Client: The target is the tRNA threonylcarbamoyladenosine biosynthesis protein TsaE from Leptospira: MIKNFVSVPLGKIKPILSALNQNIDNLLSEKKFPCILFSGDLGAGKTTFIRKWMDSRDSGELVNSPTFALHNLYDLNDIPVHHFDLYRIKDISELFELGFDEIWGKEGISLIEWWEIAESMLPKEGRLYLNIEHDTLETRNYTLETSA

The starting antibody Fv is: VH: EVQLQQSGPELVQPGASVKISCKTSGYGVFNNKKHWVKQSHGKSLEWIGGIIIQAEQTSYKQSFKDKATLTVDKSSSTAYMELNSLTSEDSAVYYCATTFLSYWGQGTLVTVSA VL: DILLTQSPAILSVSPGERVSFSCRASQSVRDNLHWFQQRINGSPRLLIEYATDLLSGIPSRFSGSGSGTDFTLTINSVESEDIADYYCQQSFSITRTFGSGTKLEIK

Predicted complex (target, then binder):
Amino acid sequence: MIKNFVSVPLGKIKPILSALNQNIDNLLSEKKFPCILFSGDLGAGKTTFIRKWMDSRDSGELVNSPTFALHNLYDLNDIPVHHFDLYRIKDISELFELGFDEIWGKEGISLIEWWEIAESMLPKEGRLYLNIEHDTLETRNYTLETSA
Amino acid sequence: EVQLQQSGPELVQPGASVKISCKTSGYGVFNNKKHWVKQSHGKSLEWIGGIIIQAEQTSYKQSFKDKATLTVDKSSSTAYMELNSLTSEDSAVYYCATTFLSYWGQGTLVTVSA
Amino acid sequence: DILLTQSPAILSVSPGERVSFSCRASQSVRDNLHWFQQRINGSPRLLIEYATDLLSGIPSRFSGSGSGTDFTLTINSVESEDIADYYCQQSFSITRTFGSGTKLEIK
């Protein structure tokens, strides 16, 4: 299933958040652990989207980019939310050493930026793909895909 | 359905360069990354490298770092591989493939004449 | 690089026979081992991902097993369309590697 949201003003992402949350809630109800796989241009607003998504689920957490830390942990009403940025990863073995394979698809909700770098480590179930592309300075294009 | 169309066969002289194209049709996550693979006659498949289309970020097998250059034209959904300083050992079929190696192009035969 | 050793190099069987292809990794690749089919003059075709998971559209006579270092592809009852080379491939590292392949022939 693929849903496209074209020329979306930065402040009008509620339809995208709603579609994403419906898919997340369905997976959680099936006792699966969602992996939201973010792609798109540098600076397209992935971390800002994640902040707004956390707000949509009534989280008070401060969301920061994990580019250097690789992994930030947030609390979402007693559900751990693991936020990853793989942009700087040069060797997948580092990810296994850090135990990321023990988190992805096995605990809480995982938000993974630049997942393509570690495509081979992704769990086969629970994948939600979200692509964010520039459109204009004030708009973005979003694509939500749920089977790959 | 995702389909990859590669440019046609190349007959080139030693020392020359060649640029192979790979155009992907269809939409979705498979278009996020392109892999390139070499297959010499009678030999196994050898991964060359990959490119994440939106970031234009490349990774290469060490032995191909000075041989291959991966690029992309985002507007046409076309990935390219350039091979430089060709020798007879570069004669092979070259494949492009999508994210997860799920879909493959038809292959491009490169022949470096003696 | 992670070395994948396939054996035997050639399997020659009669139609309807069960056949198994072996792939051994030089180090553990957990379940990040995949199987490809390549018919003569064709492109590689992904059959099985993550050691055991059959792709949609692949005949159920194909199956995969193993983890860690030892992996097996099995064709339960060989058909003439299965004449091909079969490769294992690991994705445990960024640098993917393929096995040397096993050629399936029909007597």

Consultant: Every structure and change in binding discussed here is computed, and none is measured.

Client: Numbering each chain sequentially, what does heavy G28E do?

Consultant: It is predicted to diminish binding sharply. Heavy G28, in CDR-H1, only grazes target I2 and E145, and with glutamate there no reliable binding arrangement emerges. An acid beside E145 may be repelled, or the loop may need glycine's flexibility.

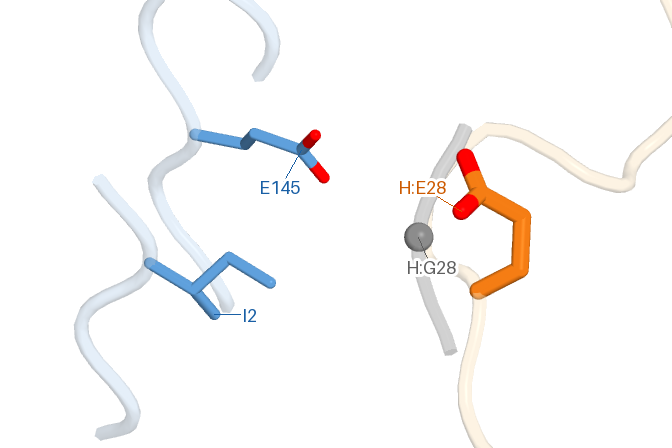
Heavy G28E is shown near target I2 and E145, with the old residue gray, the new one orange and the target's residues blue. Throughout, dashed lines are the polar contacts of just the one model drawn; a bond that most other predictions lack is treated as absent in the text.

Client: What about heavy F100W, in CDR-H3?

Consultant: The modelled interface improves, and this design becomes the template. Phenylalanine lies against target W115, E119, L122 and R127, with a backbone hydrogen bond to E119. Tryptophan keeps that bond and the W115 and E119 contacts, trades L122 and R127 for Y129, and adds a hydrogen bond to the E119 backbone. Its larger ring and NH donor probably suit this partly aromatic patch.

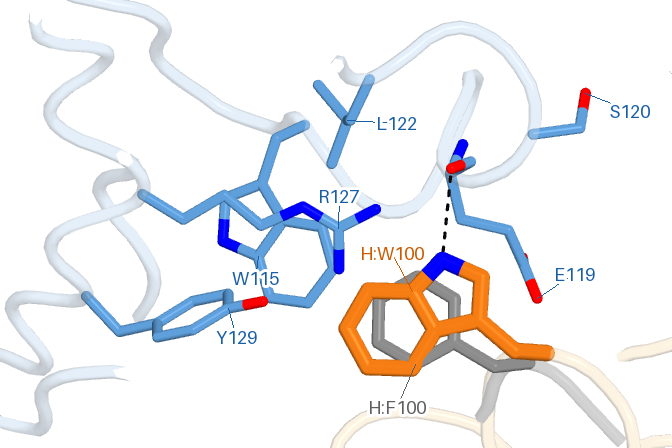
Heavy F100W is shown with target W115, E119, S120, L122, R127 and Y129.

Client: And heavy Q54T + heavy W100Y?

Consultant: That design scores far below the template, and its placement on the target is uncertain. In the template, heavy Q54 in CDR-H2 hydrogen-bonds to target N131, E133 and the G40 backbone. Threonine may be too short for that, and tyrosine lacks the ring NH of heavy W100, but I can't separate the two effects.

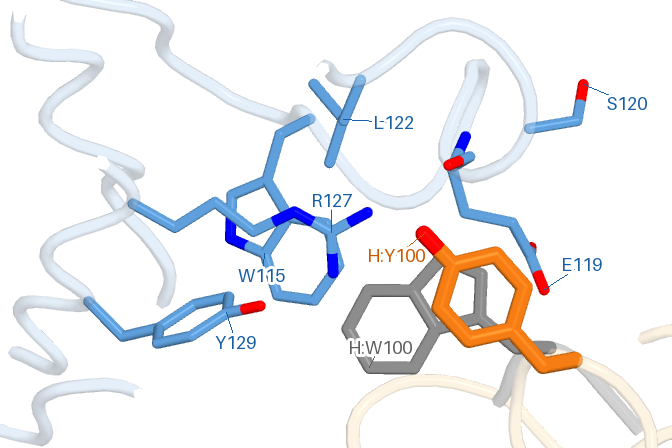
Heavy W100Y is laid onto the template's pose, among target W115, E119, S120, L122, R127 and Y129.

Client: How does heavy V29A + heavy A55G fare?

Consultant: It is expected to reduce affinity greatly, leaving no dependable model of the complex. Heavy V29 nestles against target W115, Y129 and E145, while heavy A55 touches W114. Both replacements remove nonpolar surface beside target aromatics, so either could be responsible.

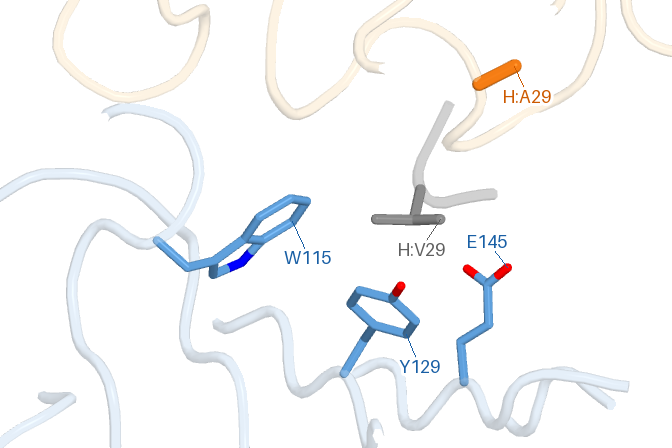
Heavy V29A is overlaid on the template's pose beside target W115, Y129 and E145.

Client: What happens with heavy W100F + light D53T?

Consultant: The modelled interface deteriorates. Phenylalanine returns to its old contacts, giving up target Y129 and the extra hydrogen bond. Light D53, in CDR-L2, rests against target K124, which threonine hardly reaches, and heavy Q54 also loses hydrogen bonds. Undoing the tryptophan gain could explain the drop, so the cost of light D53T is unclear.

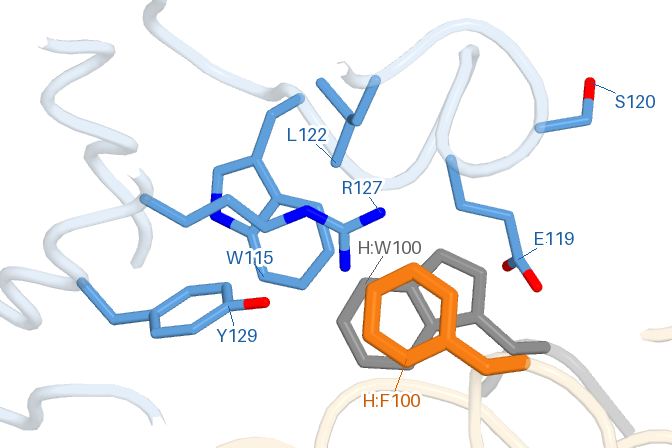
Heavy W100F appears with target W115, E119, S120, L122, R127 and Y129.

Client: What about heavy N32E + light N32H?

Consultant: This pair is expected to hurt badly, and the Fv finds no convincing position. Heavy N32 hydrogen-bonds to target S39 and E116, whereas light N32 just brushes F96 and S120. I suspect the new acid next to E116, though the histidine may contribute.

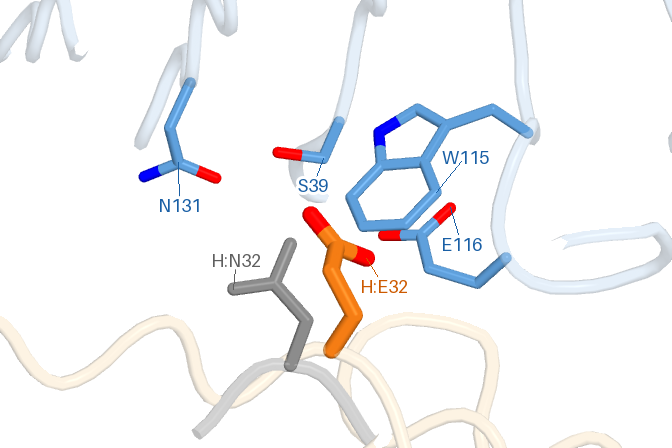
Heavy N32E is placed on the template's pose near target S39, W115, E116 and N131.

Client: And light F92L, in CDR-L3?

Consultant: Predicted binding is essentially unchanged, and the template stays. Leucine leans on target F96 just as phenylalanine does, suggesting that this contact needs a nonpolar group but not necessarily a ring.

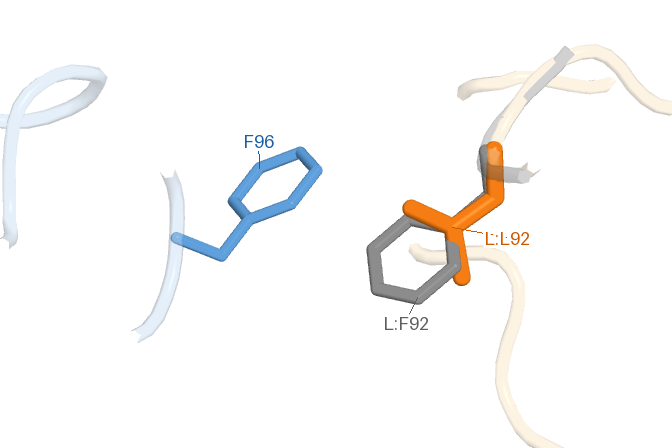
Light F92L is shown beside target F96.

Client: What does heavy N32S + heavy K33M do?

Consultant: It is predicted to diminish binding severely, with no trustworthy arrangement of the complex. Heavy K33 forms a salt bridge with target E119 and a hydrogen bond to the E116 backbone, and methionine's side chain can supply neither. Serine may also fall short of the bonds heavy N32 makes to S39 and E116.

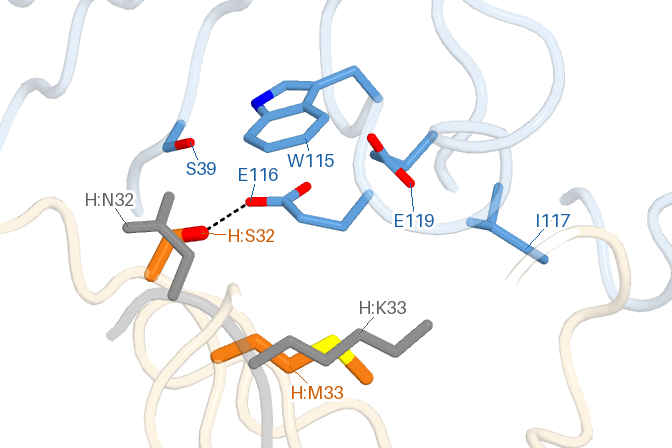
Heavy N32S + heavy K33M is shown with target S39, W115, E116, I117 and E119.

Client: How about light R30V, in CDR-L1?

Consultant: It scores below the template. Arginine lies along target F96 and forms a salt bridge with D101, while valine makes no lasting contact. The position seems to need reach, positive charge or both.

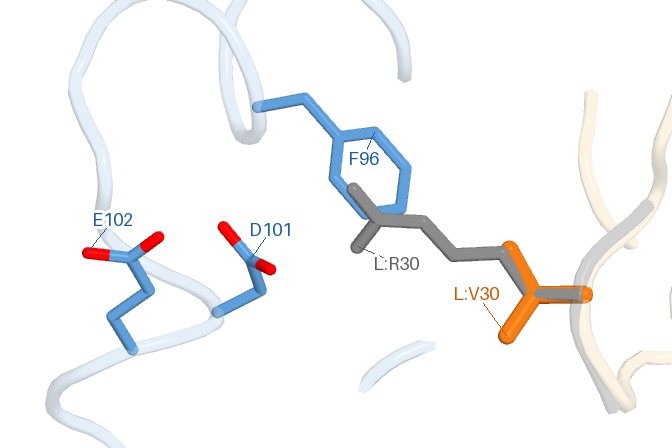
Light R30V is shown near target F96, D101 and E102.

Client: And light S93N + light I94R?

Consultant: Expected affinity falls steeply, and the binding geometry is unresolved. In the template, light S93 skims target I92, and light I94 sits against D91 and I92. Arginine might seem a partner for D91, but burying its charge against I92 could be costly. The asparagine's share is unknown.

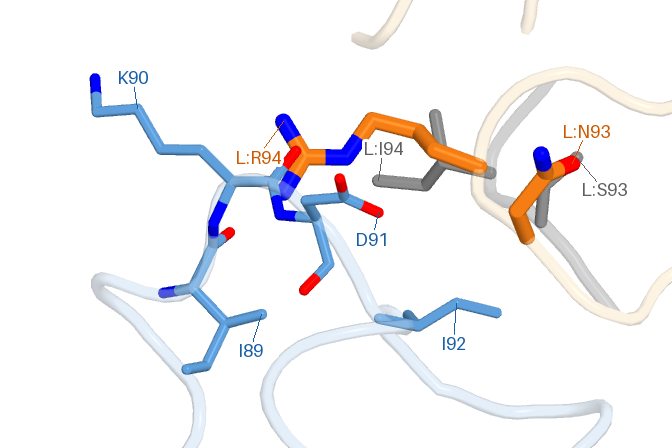
Light S93N + light I94R is laid onto the template's pose by target I89, K90, D91 and I92.

Client: What comes of heavy T99V + light Y50N?

Consultant: It is predicted to boost binding, and both replacements enter the template. Heavy T99 touches target W115 and E119, and valine keeps the E119 contact. Light Y50 hydrogen-bonds to the target S120 backbone, whereas asparagine has no steady partner. Contacts are lost overall, so they don't explain the gain. Valine may spare the cost of burying a hydroxyl, but neither replacement is tested alone.

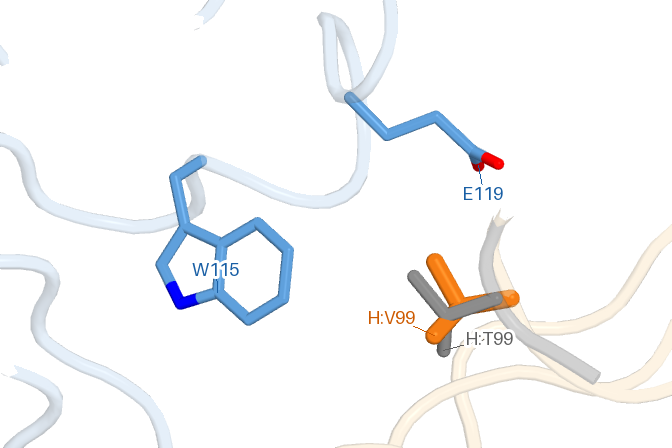
Heavy T99V is shown against target W115 and E119.

Client: What about heavy Q57I + light I94M?

Consultant: This design scores above the template and takes its place. Heavy Q57 hydrogen-bonds to the target Y87 backbone and touches I117, while isoleucine rests against Y87 itself. At light 94, methionine keeps target I92 and lets go of D91. Nonpolar side chains may fit these two spots better, although the credit can't be divided.

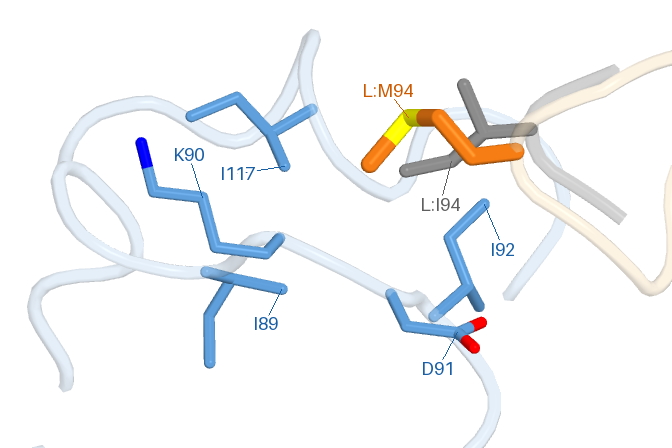
Light I94M is shown among target I89, K90, D91, I92 and I117.

Client: And heavy N32S + light N32Y?

Consultant: It scores about level with the template, which is kept. Serine still touches target W115 and E116 but loses the hydrogen bonds to S39 and E116. Tyrosine spreads over F96, S120 and M121, where light N32 makes only faint contact, so gains may offset losses. Serine's tolerance here points toward heavy K33M in the earlier failure, though the surrounding residues differ.

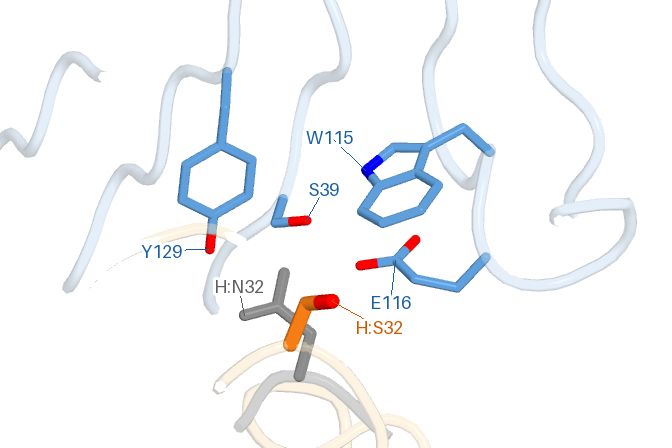
Heavy N32S is shown with target S39, W115, E116 and Y129.

Client: What does heavy V99E do?

Consultant: It is expected to hurt considerably. In the current template's model, valine sits snugly against target W115 and E119, but glutamate scarcely meets either. Heavy N32 also loses its hydrogen bond to E116, and a new salt bridge from light E49 to target K124 doesn't compensate. Repulsion from E119 is a likely cause.

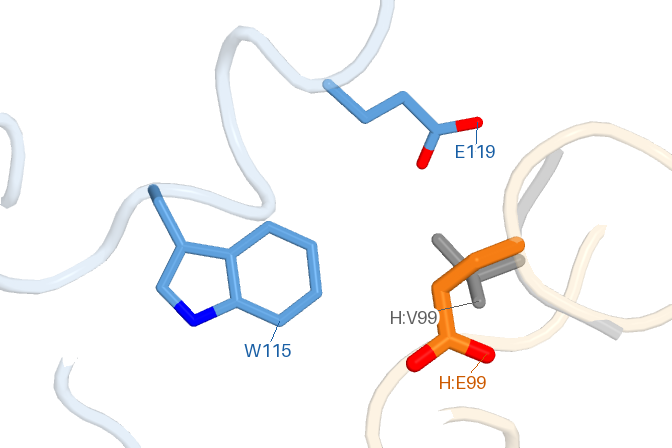
Heavy V99E is shown beside target W115 and E119.

Client: Which design is best overall?

Consultant: The one carrying heavy Q57I + heavy T99V + heavy F100W + light Y50N + light I94M. It scores far above the start, and its interface is predicted with confidence: VH: EVQLQQSGPELVQPGASVKISCKTSGYGVFNNKKHWVKQSHGKSLEWIGGIIIQAEITSYKQSFKDKATLTVDKSSSTAYMELNSLTSEDSAVYYCATVWLSYWGQGTLVTVSA VL: DILLTQSPAILSVSPGERVSFSCRASQSVRDNLHWFQQRINGSPRLLIENATDLLSGIPSRFSGSGSGTDFTLTINSVESEDIADYYCQQSFSMTRTFGSGTKLEIK

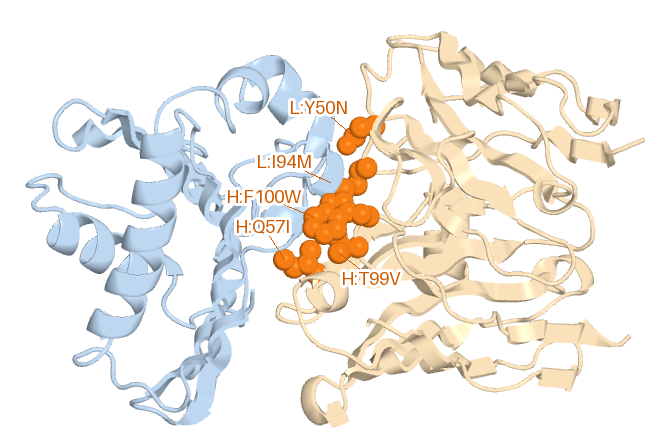
The final complex has the target pale blue, the binder pale orange and the side chains that differ from the start as orange spheres.

Client: So what does this target want from a binder?

Consultant: The predictions favor an interface centered on target W115, E116 and E119. Heavy K33 and light R96 offer E119 positive charge, heavy H35 adds a hydrogen bond, and heavy N32 bonds to S39 and E116. Around W115 and Y129 they favor nonpolar bulk, with valine at heavy 29 and 99 and tryptophan at heavy 100, the only gain traced to a single replacement.

Farther out, they favor nonpolar side chains at heavy 57, light 92 and light 94, facing target Y87, F96 and I92, and arginine at light 30 for D101. They argue against acids at heavy 28 and 99, and probably heavy 32, all near target glutamates. On the weaker evidence of paired replacements, they also discourage removing the charge at heavy 33, shrinking heavy 29, 54 or 55, and placing arginine at light 94.